Recognition of a BrnT family toxin by a nanobody

The site on this bacterial BrnT family toxin mixes two kinds of chemistry. Hydrophobic side chains lie close to acidic residues and exposed backbone, so a binder must cover the nonpolar surface while accommodating polar groups that would otherwise bond to water.

Target sequence: MKFEWDDLKARRNAAKHGVSFKIATYAFDDPHGIVIDDNEHSLYEIRQLLVADSIQGILTVSFTTRSQGQIIRIINARQATHNERRVYNENKGG

Starting nanobody (VHH): QVQLVESGGGLVQPGGSLRLSCVASGFTSDSFIMNWFRQAPGKEREFVAGVNSLIDRTYYADSVKGRFTVSRDDAKNTVYLQMNSLKPEDTGVYYCKRNPTDSYDPLWGQGTQVTVSS

The predicted pose of the binder on its target:
């Protein structure tokens, strides 16, 4: 599984949200993640949100896939909100 | 209505193999995370293996790595769990679970019994 991103956007995201895209890649190792379609932001590209645990806590990661899922393009990453964490924890617990 | 139905459980000797199926029906989206869990009598349900279909990634508990394999057939809306080199400690009811995609309600199948015994 390969990750890609725009380096300038990654720097802006780290400055704004305190989350590196490198750390965001750990979210994709979490089988308890929640994937939500983000159809409101694209006409030509399916964007999705992943709410999942990482080495720095539960993140919300905006991404798209390429090459039939072989490449994950990270678009944005931030700490999950209070409500997103609650829902994640409820789904993981059961 | 959406449903998950497991099948393929049974009685097998140690060292044997079984293939479980989880058939999804009523879904209109191909995007999912589907996990297998198991529960032995008197124990809590535990994660076994899973798949994220968006990124084509599989996950395994340490206790099953190298013995179990998750695969899928998207045309049949089916996720499989191939279980090789089965041990008595693999005995339990196996459930498939689909994580929510546009809601926060998980969906569980009814379970299929796997018994590994001489």
């Amino acid at each position: 599984m390969k990750f890609e991103w725009d380096d300038l956007k990654a720097r802006r995201n780290a400055a704004k949200h305190g989350v590196s895209f490198k750390i965001a890649t750990y979210a994709f190792d979490d089988p308890h993640g929640i994937v939500i379609d983000d159809n409101e932001h694209s006409l030509y590209e399916i964007r999705q949100l992943l709410v999942a645990d990482s080495i720095q806590g539960i993140l919300t990661v905006s991404f798209t896939t390429r090459s039939q899922g072989q490449i994950i393009r990270i678009i944005n990453a931030r700490q999950a909100t209070h409500n997103e964490r609650r829902v994640y924890n409820e789904n993981k617990g059961g | 209505q959406v449903q998950l139905v497991e099948s393929g459980g049974g009685l097998v000797q140690p060292g044997g193999s079984l293939r479980l199926s989880c058939v999804a029906s009523g879904f209109t989206s191909d995007s999912f995370i589907m996990n297998w869990f198991r529960q032995a009598p008197g124990k809590e349900r535990e994660f076994v293996a899973g798949v994220n279909s968006l990124i084509d990634r599989t996950y395994y508990a340490d206790s099953v790595k190298g013995r179990f394999t998750v695969s899928r057939d998207d045309a049949k809306n089916t996720v499989y769990l191939q279980m090789n080199s089965l041990k008595p400690e693999d005995t339990g009811v196996y459930y498939c679970k689909r994580n929510p995609t546009d809601s926060y309600d998980p969906l569980w199948g009814q379970g299929t019994q796997v018994t590994v015994s001489s």

All structures and binding outcomes here are computed predictions, not experimental measurements. Residues are numbered sequentially along each chain, without an antibody numbering scheme. Every change is made in the binder, and each variant is built on and compared with the incumbent, the best design so far.

Variant 1. Swapping in L54S is predicted to leave the nanobody a weaker binder. In CDR2, L54 rests against the target's V35, Q48 and F63, whereas the serine variant has no reliable pose. A small hydroxyl side chain probably covers this largely nonpolar patch poorly. The starting design remains the incumbent.

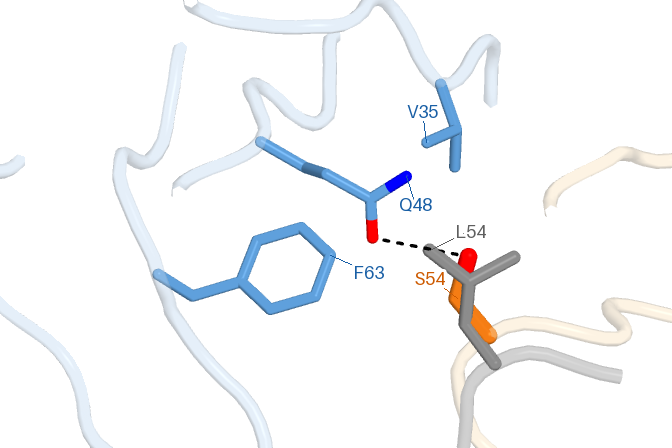
L54S beside target V35, Q48 and F63, with the old side chain gray, the new one orange and target residues blue. These views use one predicted model apiece and draw its polar contacts as dashes; the description keeps to bonds found in a majority of the models.

Variant 2. After Y59K+N99Y, the modelled binder holds the target more loosely than the incumbent does. Y59 in CDR2 hydrogen-bonds to the backbone of target F28 and lies against target D29, D30 and P31. N99 in CDR3 bonds to the backbone of target P31 and G33. The variant cannot be placed with confidence and is dropped. Either change could disrupt this backbone recognition.

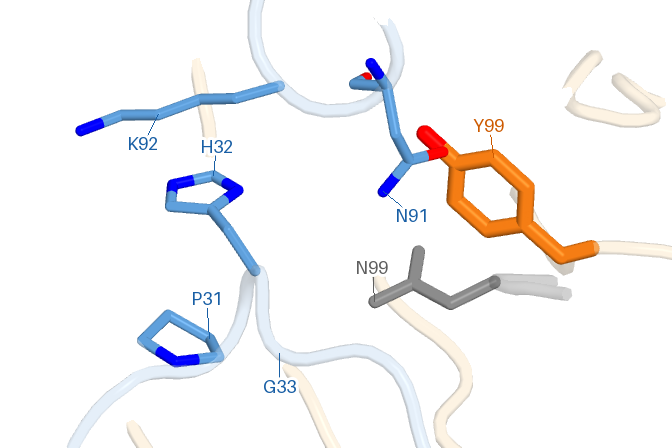
N99Y, laid onto the earlier pose, near target P31, H32, G33 and N91.

Variant 3. Predicted binding after Y104V deteriorates. Y104 in CDR3 has no steady contact with the target, yet the valine variant lacks a dependable pose. The contacts do not explain this, although the ring may support the shape of its loop. Tyrosine stays.

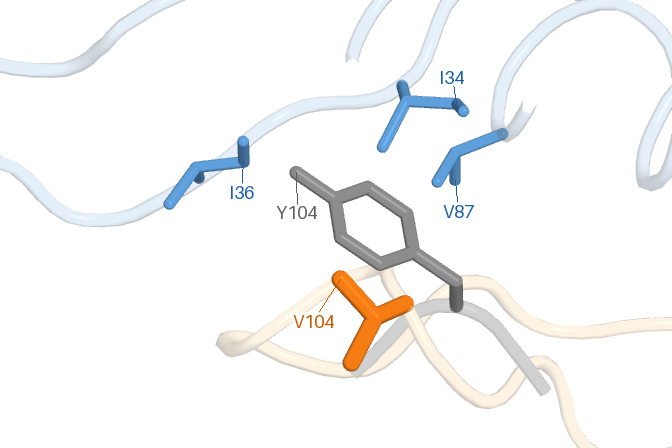
Y104V near target I34, I36 and V87.

Variant 4. Swapping in R57L is expected to give a weaker binder. R57 in CDR2 touches target M1 and forms a salt bridge with target D29. With leucine, no convincing pose emerges. A purely nonpolar side chain may be a poor neighbour for the carboxylate, and the change is discarded.

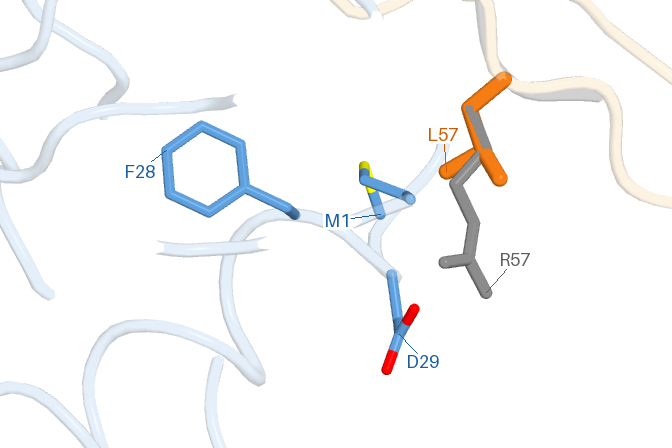
R57L, laid onto the earlier pose, near target M1, F28 and D29.

Variant 5. After L54V+I55Q, the computed hold on the target is looser than the incumbent's. L54 covers the patch around target V35 and F63, while its CDR2 neighbour I55 meets target M1, F28 and I72. The variant has no reliable pose. Shortening one side chain and making the other polar plausibly erodes a continuous hydrophobic contact, and neither change is kept.

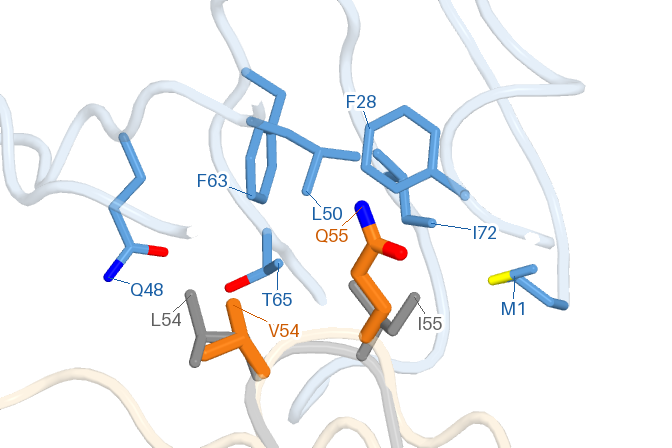
L54V+I55Q, laid onto the earlier pose, near target M1, F28, Q48, F63 and I72.

Variant 6. Predicted binding after R57H+D102S improves. H57 retains the contact with target M1 but gives up the salt bridge to target D29. In CDR3, D102 places a negative charge near target D37, whereas the neutral S102 settles against target I36. Relief of that repulsion is a plausible cause, though the two changes are not separated. Both pass into the new incumbent.

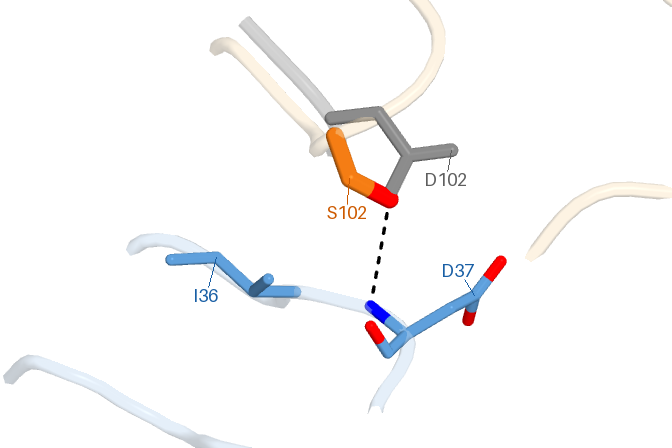
D102S beside target I36 and D37.

Variant 7. Swapping in I55V+P100W is predicted to leave a much weaker binder. I55 contacts target M1, F28 and I72, and P100 in CDR3 sits against target I34 and N91. Valine shortens the first side chain, while tryptophan greatly enlarges the second. No trustworthy pose remains to show which matters more, and the incumbent stands.

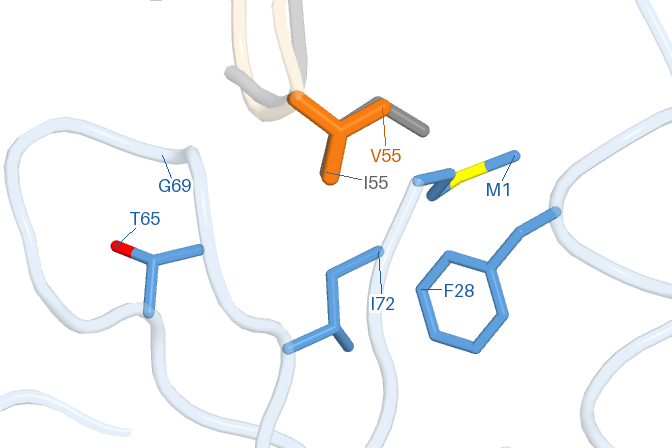
I55V, laid onto the earlier pose, near target M1, F28 and I72.

Variant 8. After L54I+Y59R, the modelled binder holds on far more loosely. In the incumbent, L54 touches target Q48 and F63, and Y59 spans target F28 to P31. The variant finds no confident placement and is dropped. Isoleucine preserves hydrophobicity, so exchanging the flat ring for a flexible cation seems the likelier cause.

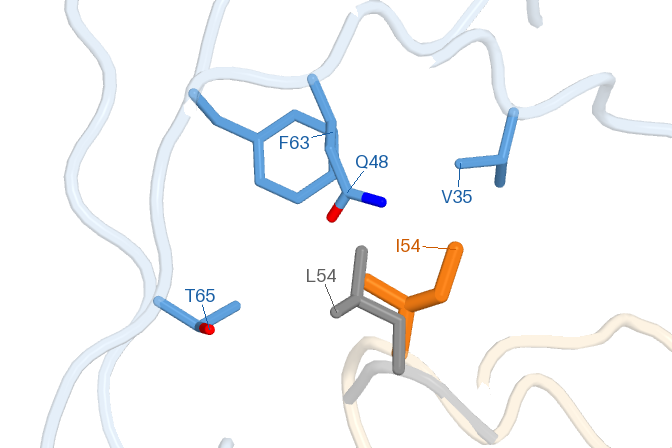
L54I, laid onto the earlier pose, near target V35, Q48, F63 and T65.

Variant 9. Predicted binding after Y59D+P100Y deteriorates. The binder adopts a different pose, in which Y100 lies against target I34, I36, V87 and N91, bonds to N91, and pairs its backbone with target V35 and D37. D59, however, makes none of the tyrosine's contacts, perhaps because it is short and shares the charge of target D29 and D30. Richer contacts at one residue need not make a better interface, and the pair is rejected.

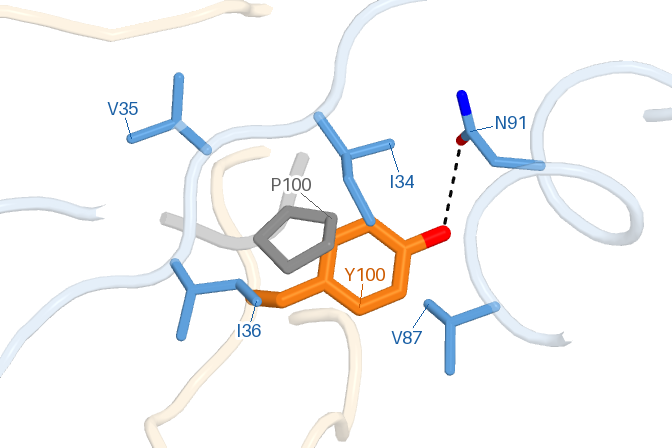
P100Y, with the old binder laid onto the new pose, near target I34, V35, I36, V87 and N91.

Variant 10. Swapping in L54I+I55V is expected to give a weaker binder. The original pair reaches target Q48 and F63 from position 54, and target M1, F28 and I72 from position 55. Both replacements are hydrophobic, yet the pose becomes uncertain. Shape and reach may therefore matter as well as hydrophobicity. The incumbent is unchanged.

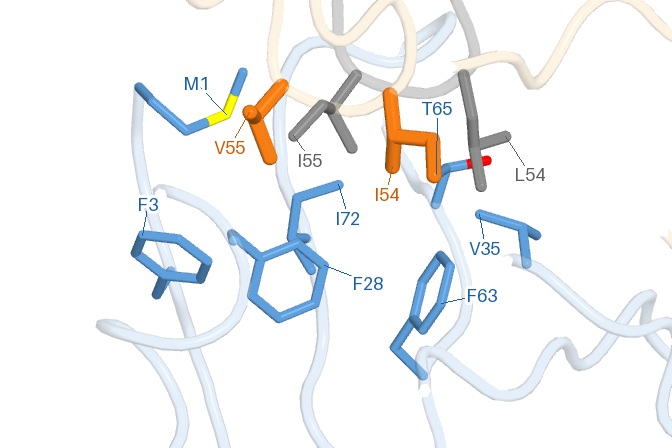
L54I+I55V near target M1, F28, V35, F63 and I72.

Variant 11. After N99D+S103R, the computed hold on the target is far looser. N99 bonds to the backbone of target P31 and G33, while S103, also in CDR3, has no lasting contact. The variant yields no reliable pose and is discarded. Aspartate lacks asparagine's side-chain hydrogen-bond donor, which could account for the loss, but the added arginine may contribute.

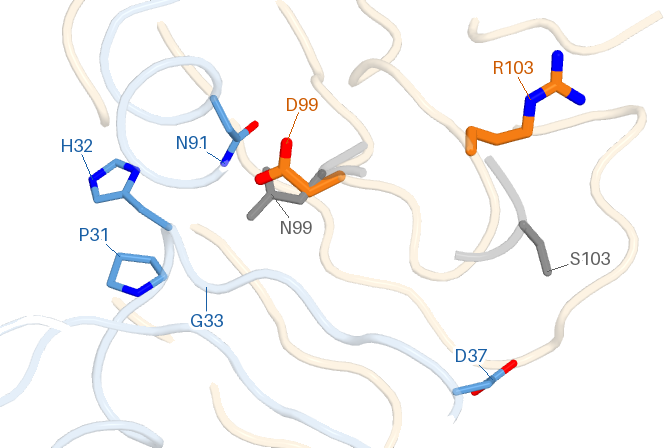
N99D+S103R, laid onto the earlier pose, near target P31, G33, D37 and N91.

Variant 12. Predicted binding after P100W deteriorates sharply. Proline fits against target I34 and N91, whereas tryptophan leaves no credible pose. The indole is probably too bulky for this arrangement. This change alone suffices for a loss like that of variant 7, which therefore says little about I55V. Proline stays.

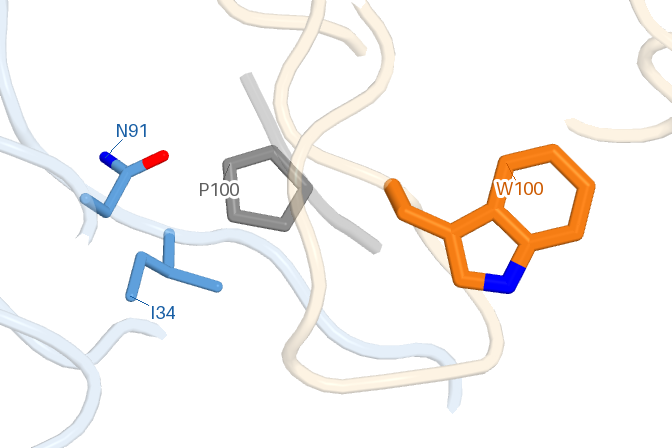
P100W beside target I34 and N91.

Variant 13. Swapping in S29T is predicted to leave the nanobody a stronger binder. Neither serine nor threonine at this CDR1 position touches the target steadily, and framework W108 loses its contact with target G94. The contacts offer no explanation for the gain. T29 is carried forward.

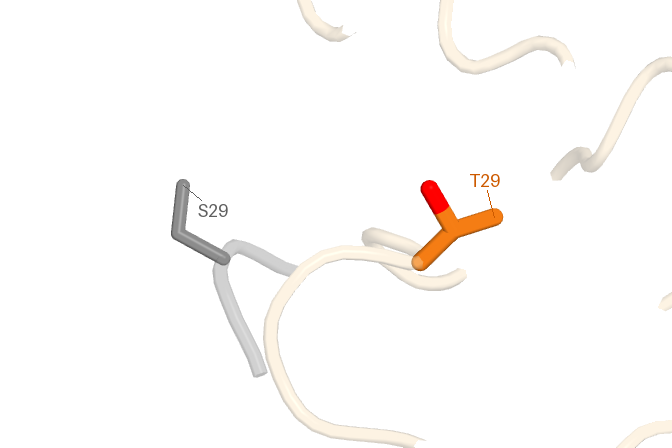
S29T, with the old binder laid onto the new pose and no target residue close enough to draw.

Variant 14. After L54F+P100A, the modelled binder holds on more tightly. F54 touches target V35 and Q48, as leucine does in the incumbent. A100 gives up proline's contact with target I34 but stays against target N91 and gains a backbone hydrogen bond to it. Binder N99 also gains contact with that asparagine, while H57 loses a hydrogen bond it had acquired with target D29. Alanine frees a backbone NH and may let the loop settle closer, though phenylalanine could share the credit. Both changes are kept.

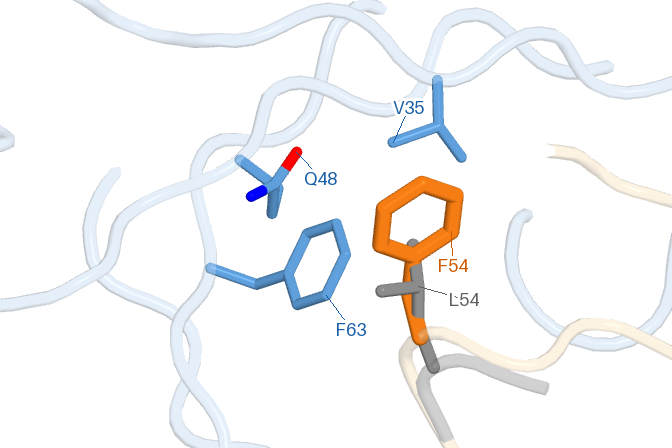
L54F beside target V35, Q48 and F63.

Variant 15. Predicted binding after I55H+Y59F deteriorates greatly. I55 lies against target F28, F63 and I72, whereas H55 keeps only I72 of these and turns to target M1 and G69. F59 preserves the contacts with target D29 to P31 but, lacking a hydroxyl, loses the bond to the backbone of target F28. Either the lost aromatic partners or the lost bond could be responsible. The incumbent stands.

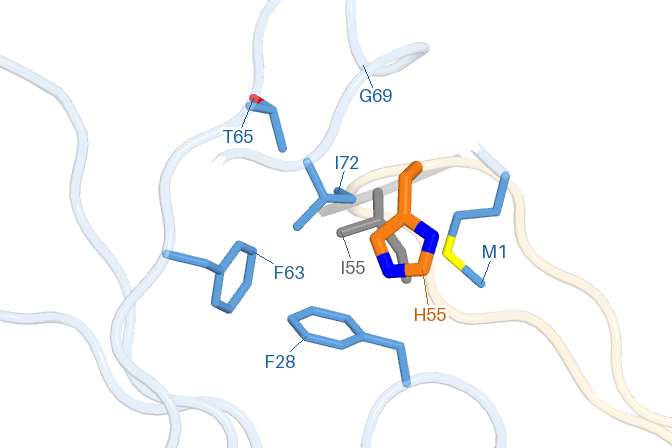
I55H near target M1, F28, F63, G69 and I72.

Variant 16. Swapping in F54I+T101H is expected to give a stronger binder. I54 adds target F63 to the contacts with V35 and Q48. In CDR3, T101 only grazes target V35, I36 and V87, whereas H101 rests on V35 and hydrogen-bonds to target D37. Binder S102 trades its contact with target I36 for hydrogen bonds to the backbone of V35 and D37, and binder I33 loses touch with target V35. Better hydrophobic fit and new polar bonds may both help. The pair is adopted, which also suggests that isoleucine at 54 was not the sole fault in variants 8 and 10.

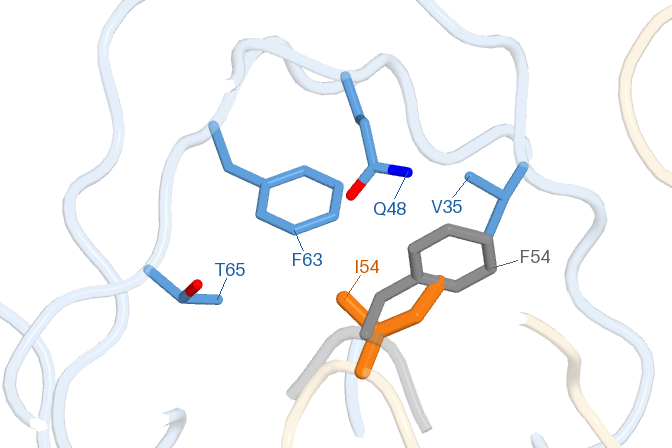
F54I beside target V35, Q48, F63 and T65.

Variant 17. After I54L+H57R, the computed hold is looser than the incumbent's. R57 keeps the contact with target M1 and restores the salt bridge to target D29, and binder I55 also reaches M1. L54, however, retains only target V35, losing Q48 and F63. The regained ion pair apparently does not offset the thinner packing, and neither change is kept.

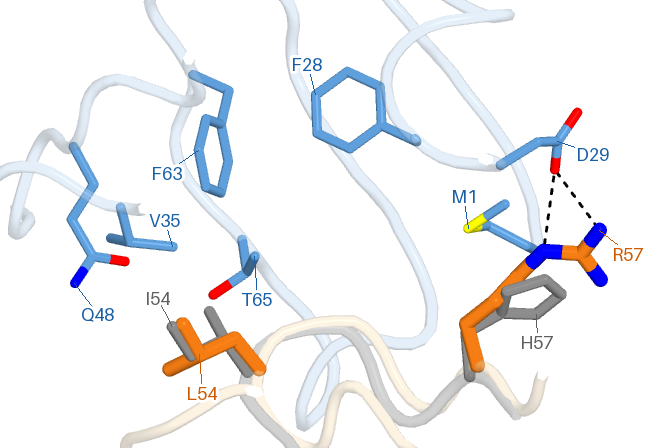
I54L+H57R near target M1, D29, V35, Q48 and F63.

The best design overall is variant 16, which is predicted to bind far better than the start and has a confidently modelled interface. It carries S29T+L54I+R57H+P100A+T101H+D102S.

Final sequence: QVQLVESGGGLVQPGGSLRLSCVASGFTTDSFIMNWFRQAPGKEREFVAGVNSIIDHTYYADSVKGRFTVSRDDAKNTVYLQMNSLKPEDTGVYYCKRNAHSSYDPLWGQGTQVTVSS

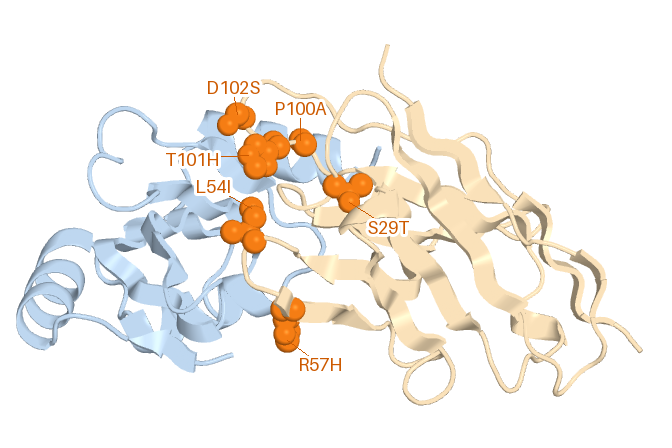
The final complex, with the target pale blue, the binder pale orange and side chains that differ from the start as orange spheres.

The predictions favor a binder that combines hydrophobic packing with backbone recognition. In CDR2, position 54 suits a sizeable nonpolar side chain covering target V35, Q48 and F63, and position 55 an isoleucine against target F28 and I72. Y59 and N99 bond to the target backbone between F28 and G33, and every variant replacing either fares worse, though always with a second change present. Position 57 accommodates a polar histidine beside target M1 without needing a salt bridge.

In CDR3, the predictions favor a small residue at 100 beside target N91, followed by a histidine and a serine that hydrogen-bond along the target strand from V35 to D37. They also favor Y104 and, in CDR1, T29, for reasons the contacts do not reveal. They argue against serine at 54, leucine at 57 and tryptophan at 100. Less directly, they advise against polar or shortened side chains at 55, charge at 59 or 99, and a carboxylate at 102 facing the target's D37.